The target is a ubiquitin Mut7-C domain-containing protein from Clostridia.

Target sequence: MKIGVEVNDFFKRYGSRVGKFELEIEKNTDVLTLLQKLNIPADKVGFVIVNQKKVDNTYIFSDNDSVYITPFATGG

Starting nanobody, numbered sequentially along the chain: QVQLQESGGGLVQAGGSLRLSCAASGFTLSHYENGWYRQAPGKEREFVAAINTRGRTDYADSVKGRFTISRDNAKNTVYLQMNSLKPEDTAVYYCAADRVIDDIYYLYWGQGTQVTVSS

The predicted pose of the binder on its target:
């Protein structure tokens, strides 16, 4: 199945894929699996936003989900 | 009506300084995470600087030590002080504010201000 993904440019520092792209994923893929595939350290993520709603790490993607991954603003 | 309006862009010679302002209306800026991003022609928008609701800051490696983000809560305005400017800093600069309220993500962008650094 396909999802649209946008990864904040902040994550470039970790070698993550950043910017906007489409991604083919297996059914029953959850947020943590996606972060691992994109080389995004989960402890540096602020919000994972799906269709304008914040989700947690156990959320399982649906076909054509629109995903935005934000950084935690530093100092913490 | 919610708005972010950038100002302070312009043409400056390399080594010079500019101070960008982003004034918010219709909401309290300090209740949001605030950031500056930039986009050069033919390139994707990139992160520049952020300040969170507690006043903590972060910067892209390419601007660290040269740029400073700050916020004036009384004026509902976030600033980007840009020193030691390089031609590579030429871009449209956008401010942004984001927050989650009841699990709904809100993201506001300004319209951008042009910064041009000549050699």
């Amino acid at each position: 199945m396909k999802i649209g993904v946008e990864v904040n440019d902040f994550f470039k520092r970790y070698g993550s894929r950043v910017g906007k792209f489409e991604l083919e994923i297996e059914k029953n893929t959850d947020v943590l699996t996606l972060l691992q595939k994109l080389n995004i350290p989960a402890d540096k993520v602020g919000f994972v936003i799906v269709n304008q709603k914040k989700v947690d790490n156990t959320y399982i993607f649906s076909d054509n989900d629109s995903v935005y991954i934000t950084p935690f603003a530093t100092g913490g | 009506q919610v708005q972010l309006q950038e100002s302070g862009g312009g043409l400056v010679q390399a080594g010079g300084s500019l101070r960008l302002s982003c004034a918010a209306s219709g909401f309290t800026l300090s209740h949001y995470e605030n950031g500056w991003y930039r986009q050069a022609p033919g390139k994707e928008r990139e992160f520049v600087a952020a300040i969170n609701t507690r006043g903590r800051t972060d910067y892209a490696d390419s601007v660290k030590g040269r740029f400073t983000i700050s916020r004036d809560n009384a004026k509902n305005t976030v600033y980007l002080q840009m020193n030691s400017l390089k031609p590579e800093d030429t871009a449209v600069y956008y401010c942004a504010a984001d927050r989650v309220i009841d699990d709904i993500y809100y993201l506001y962008w300004g319209q951008g201000t042009q910064v041009t650094v000549s050699s």

All structures and binding outcomes here are computer predictions, not measurements.

## Variant 1: Y59R, V100I

With Y59R and V100I, computed binding goes down. In the starting nanobody, Y59 in CDR2 has a backbone hydrogen bond to target R13, and V100 in CDR3 rests against target F47 and K54. The variant cannot be placed reliably on the target, so the responsible swap is unclear. The start remains the working design.

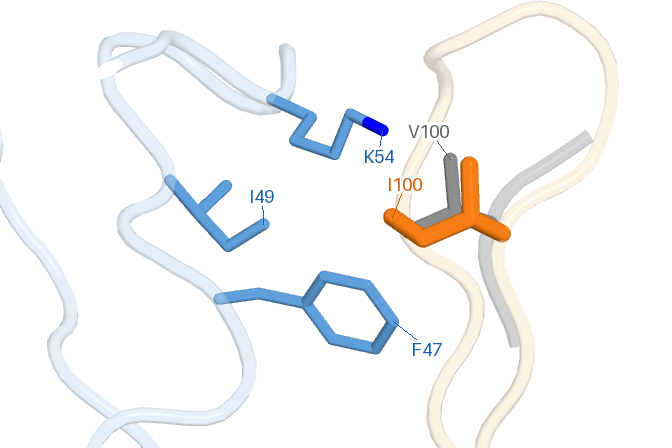
V100I near target F47, I49 and K54, with the old side chain gray, the new one orange and target residues blue. Dashes in these pictures mark polar contacts in a single prediction; the text goes by what most predictions agree on, which may be fewer bonds.

## Variant 2: E33T, D58E, Y105F

Combining E33T, D58E and Y105F probably lowers computed binding. Before the swaps, E33 in CDR1 grazes target P71 and A73, and D58 in CDR2 forms a salt bridge with target R13. Y105 in CDR3 lies against target F47, I49, Y68 and T70, with its backbone hydrogen-bonded to that of Q52. The new contacts are too uncertain to interpret, and nothing is kept.

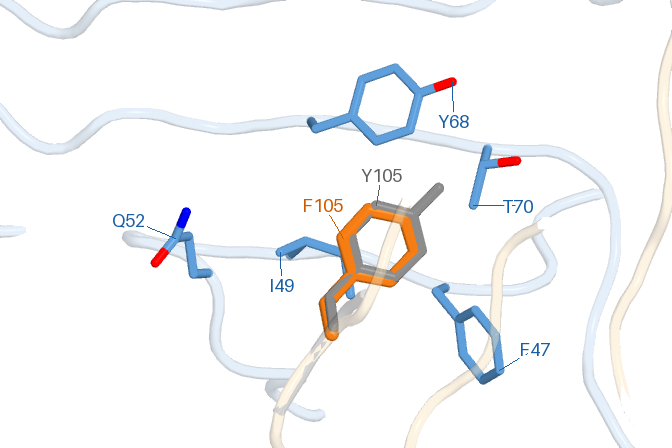
Y105F beside target F47, I49, Q52, Y68 and T70.

## Variant 3: R56Q, D58L, Y105F

R56Q, D58L and Y105F are predicted to be very damaging and are dropped. Binder R56, in CDR2, originally only skims target T74 and G75. Leucine cannot reproduce D58's salt bridge to target R13, a possible cost, though there is no dependable model of this complex to check.

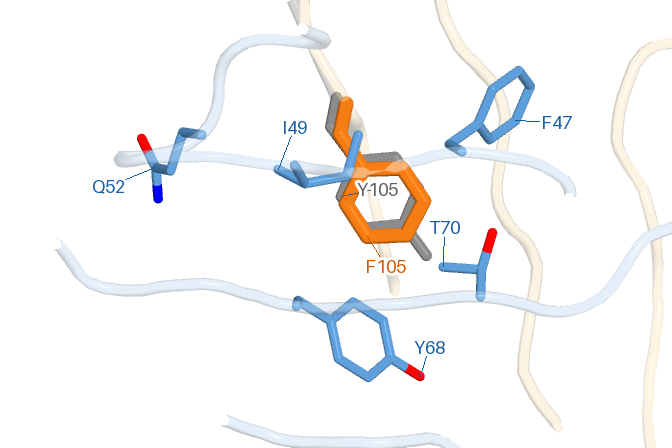
Y105F overlaid on the earlier design's pose, near target I49, Q52 and Y68.

## Variant 4: D58T, D103E, I104N

Computed binding falls sharply with D58T, D103E and I104N, so the working design stays. In its CDR3, D103 pairs backbone to backbone with target K54, and I104 leans on target K53. The swaps remove both the charge at 58 and the hydrophobic side chain at 104. Either could matter, but the variant's placement is unresolved.

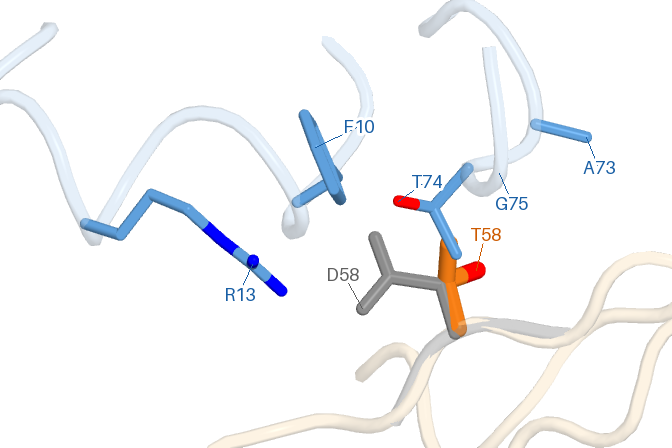
D58T superimposed on the earlier pose, with target F10, R13 and A73 to G75.

## Variant 5: E33Y, D58T, D103E

E33Y, D58T and D103E are expected to hurt badly and are not kept. They put a bulky ring where the binder lightly met target P71 and A73, remove the acid facing target R13, and lengthen the one beside target K54. No trustworthy binding mode emerges to distinguish these effects.

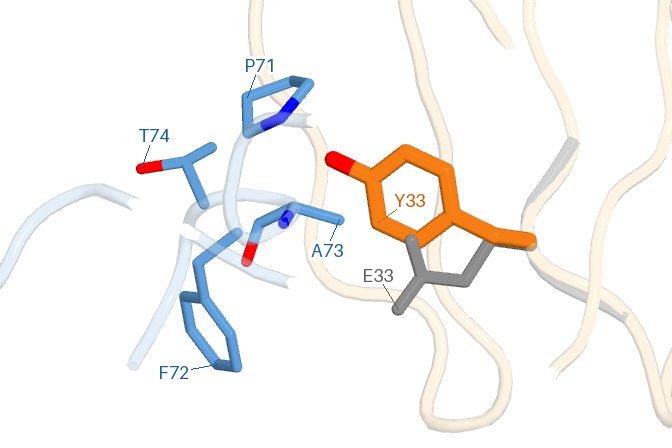
E33Y laid onto the earlier pose, beside target P71, F72, A73 and T74.

## Variant 6: E33T, N52D, Y105F

The set E33T, N52D and Y105F is predicted to be damaging. Binder N52, in CDR2, starts at the edge of target A73 and T74, and aspartate adds a negative charge with little change in shape. With the variant's orientation uncertain, contacts do not explain the loss. The working design is unchanged.

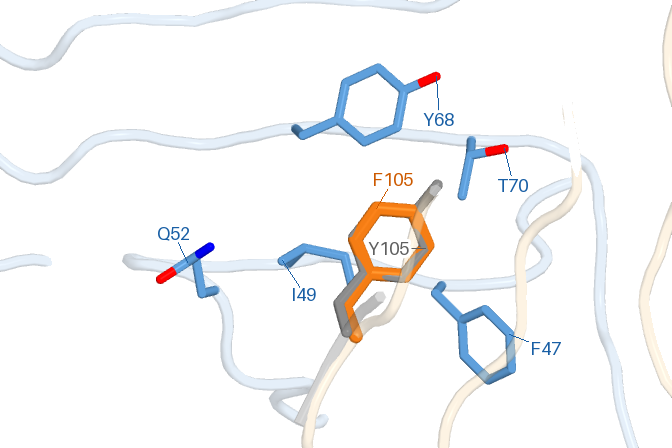
Y105F with target F47, I49, Q52, Y68 and T70.

## Variant 7: D58E, Y105F

Pairing D58E with Y105F sends computed binding far down, and the pair is discarded. A longer acid might fit poorly against target R13, while phenylalanine removes a hydroxyl from the ring lying on target I49 and Y68. The complex is not modelled reliably, so neither swap can be singled out.

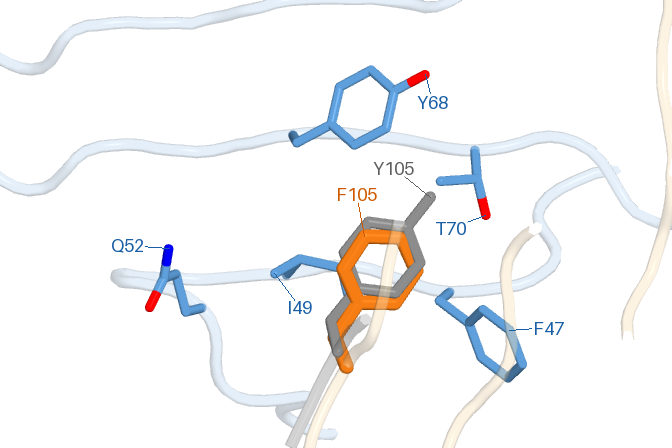
Y105F placed on the earlier pose, among target F47, I49, Y68 and T70.

## Variant 8: H31Y, E33T, D98E

With H31Y, E33T and D98E, computed binding goes up a great deal. Binder Y31 just reaches target T74, where histidine had no steady contact. T33 trades glutamate's marginal contacts for packing against target F72 and T74 and a hydrogen bond to T74. In CDR3, E98 hydrogen-bonds to target T70, whereas D98 had no stable partner.

The nanobody also shifts. Its framework F47 meets target F72, D103 adds packing and a salt bridge with target K54, and Y105 leaves target F47. Plausibly the smaller residue at 33 allows a closer approach while the longer acid at 98 adds reach, though their shares are unknown. All three swaps enter the working design.

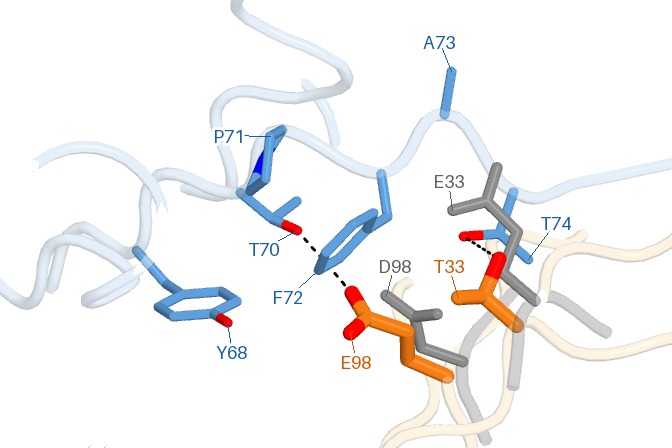
E33T and D98E with target Y68 and T70 to T74.

## Variant 9: Y105F

On its own, Y105F is predicted to be advantageous, and it is carried forward. Like the tyrosine, F105 sits against target I49, Q52 and Y68 and pairs with the Q52 backbone, suggesting that this largely hydrophobic patch needs no hydroxyl. Elsewhere, binder F47 gains a backbone hydrogen bond to target D9, binder T53 meets target T74, and binder E46 stops packing against D9.

The earlier losing variants with Y105F carried other swaps and a different background, so they were poor guides to its effect here.

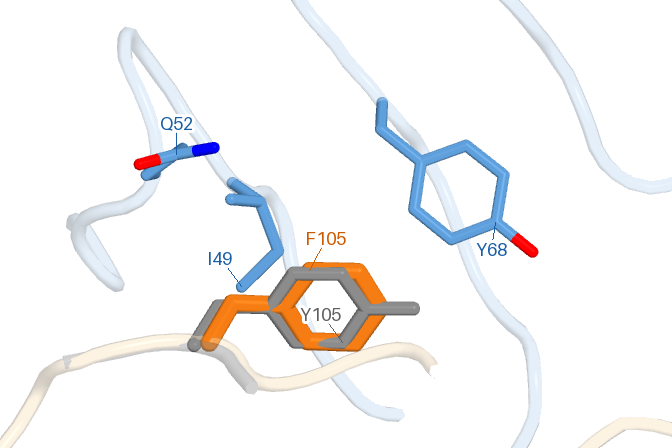
Y105F against target I49, Q52 and Y68.

## Variant 10: N34V, L107R

N34V with L107R is expected to help, and both join the working design. Binder position 34 has no steady target contact before or after. L107 had none either, but R107 forms a salt bridge with target E6 and lies against Y68.

Binder R45 gains a salt bridge to target D9, Y37 settles against D9, and E98 against target Y68. Binder E46 no longer sits near the like charge of D9, although the hydrogen bonds from T33 to target T74 and from binder F47 to D9 are lost. Better charge matching is a reasonable explanation, but V34 may contribute indirectly.

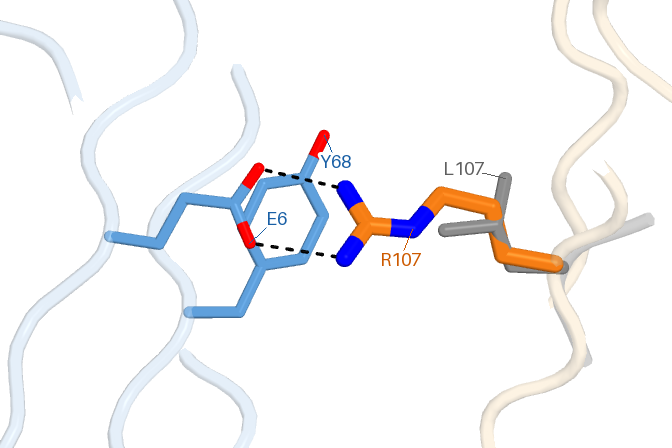
L107R beside target E6 and Y68.

## Variant 11: R99P, V100I

Computed binding drops steeply with R99P and V100I, and neither is kept. Proline loses R99's faint contact with target G76, while I100 keeps target F47 but loses K54. Binder F105 gains a backbone hydrogen bond to target Q52, yet D103 loses its backbone pairing, packing and salt bridge with target K54. Proline's restricted backbone, isoleucine's extra bulk or both may be displacing this stretch of CDR3.

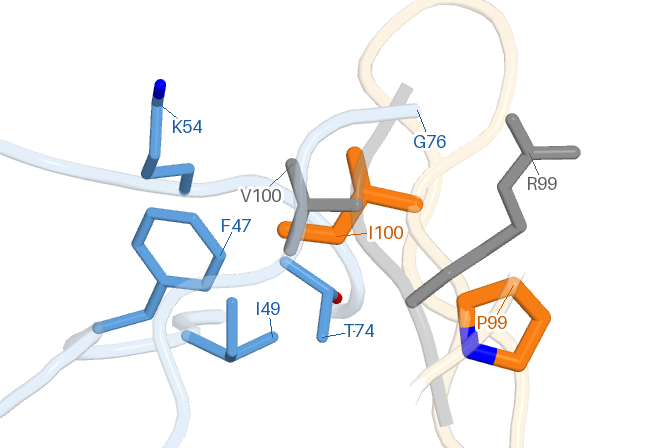
V100I and R99P with target F47, I49, K54, T74 and G76.

## Variant 12: E98D, D102N, I104R

E98D, D102N and I104R are predicted to be highly damaging, leaving the working design as it is. Binder E98 hydrogen-bonds to target Y68 and T70, but the shorter D98 merely brushes T74. R104 gives up isoleucine's packing on target K53 and only grazes Q52. Binder position 102 has no lasting contact either way. Lost reach at 98 and a positive charge near K53 are both plausible causes, and binder K64 also ends up near the like-charged target R13.

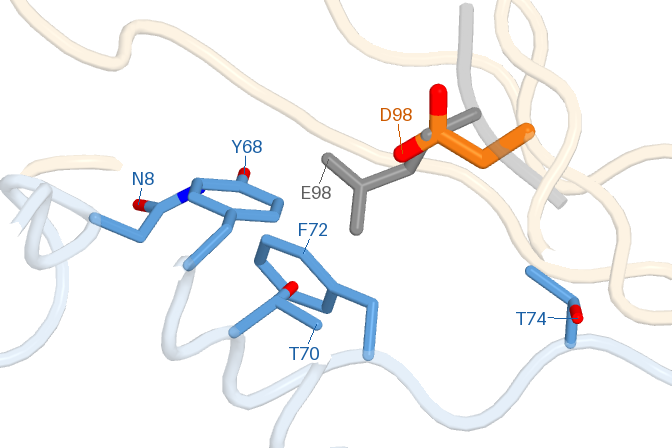
E98D with target N8, Y68, T70, F72 and T74.

## Variant 13: N52Y, F105K

Together, N52Y and F105K are expected to hurt severely and are set aside. Binder Y52 exchanges asparagine's hydrogen bond to target T74 for packing against F72. K105 retains the contacts with target I49, Q52 and Y68 and even adds a hydrogen bond to Q52. The contacts alone hardly explain such a loss. Replacing a ring with a charge on a hydrophobic patch may be costly, as may the change at 52.

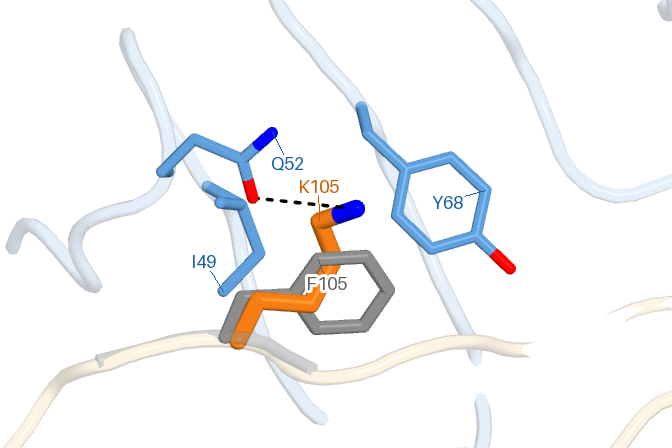
F105K against target I49, Q52 and Y68.

## Variant 14: N52D, R99Y, I104L

N52D, R99Y and I104L are predicted to be tolerated, with binding about level, and are not adopted. Binder D52 loses the hydrogen bond to target T74, but Y99 now rests on T74, and T33 regains its packing and hydrogen bond there. L104 contacts target K53 as isoleucine does, and target F72 meets binder E98 instead of binder F47. Gains and losses may simply cancel.

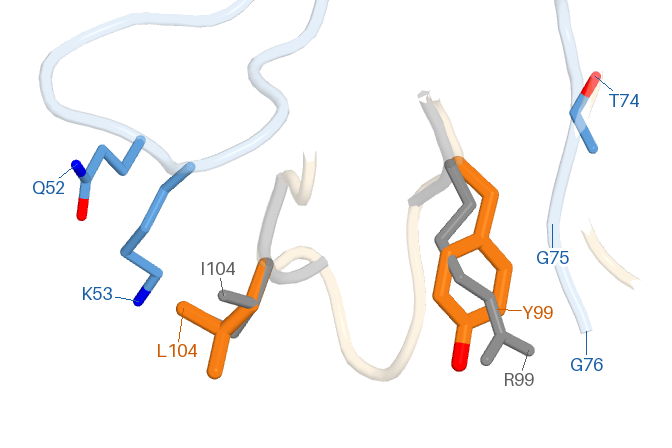
R99Y and I104L with target Q52, K53 and T74 to G76.

## Variant 15: I104E

I104E leaves computed binding essentially unchanged, so isoleucine stays. Glutamate preserves the packing against target K53 and adds a salt bridge to it. That attraction may only repay the cost of drawing the charged groups partly out of water.

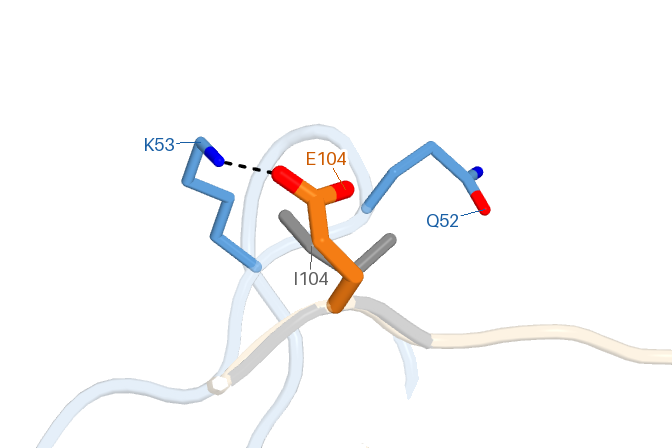
I104E beside target Q52 and K53.

## Variant 16: R54Y, E98Y, F105V

With R54Y, E98Y and F105V, computed binding goes down heavily, and the swaps are rejected. Binder R54 in CDR2 is only at the fringe of target T74, whereas E98 bonds to target Y68 and T70 and F105 covers I49, Q52 and Y68. Tyrosine may be too bulky at 98 and valine too small at 105, but no credible placement is available to support either idea.

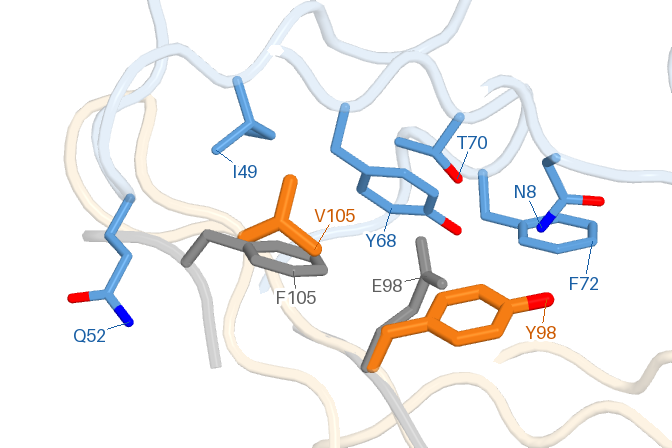
E98Y and F105V overlaid on the earlier pose, with target I49, Q52, Y68 and T70.

## The resulting design

The best design carries H31Y, E33T, N34V, D98E, Y105F and L107R. Its predicted binding is far better than the start's, and its interface is modelled with confidence.

Final sequence: QVQLQESGGGLVQAGGSLRLSCAASGFTLSYYTVGWYRQAPGKEREFVAAINTRGRTDYADSVKGRFTISRDNAKNTVYLQMNSLKPEDTAVYYCAAERVIDDIFYRYWGQGTQVTVSS

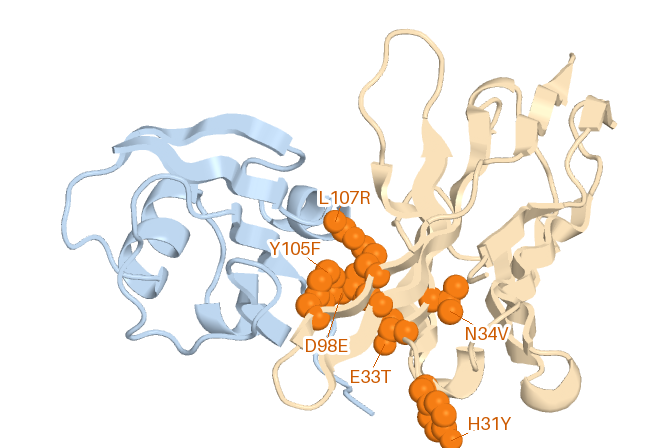
The whole final complex, with the target pale blue, the binder pale orange and side chains that differ from the start as orange spheres.

The predictions favor an interface carried largely by CDR3. Phenylalanine suits binder position 105 against target I49 and Y68, and it is the only gain isolated by a single swap. The favored combinations put glutamate at 98, long enough to reach target Y68 and T70, and arginine at 107 opposite target E6. They keep V100 against target F47 and K54, and D103 paired with K54. Position 104 is more permissive, with isoleucine, leucine and glutamate all able to lie along target K53.

Outside that loop, the models favor a small threonine at 33 beside target F72. Binder N52 hydrogen-bonds to target T74, though other contacts appear able to compensate for it. Framework Y37, R45 and F47 engage the target's N8 to F10 stretch, and binder Y59 holds a backbone hydrogen bond to target R13. Binder D58, which ends up against target F10, is safest retained: every variant replacing it loses or probably loses computed binding, although always alongside other swaps.

With the same caution about combined swaps, the predictions argue against shortening or greatly enlarging residue 98, putting proline at 99 or isoleucine at 100, placing arginine at 104 next to target K53, and exchanging the ring at 105 for a charged or small side chain.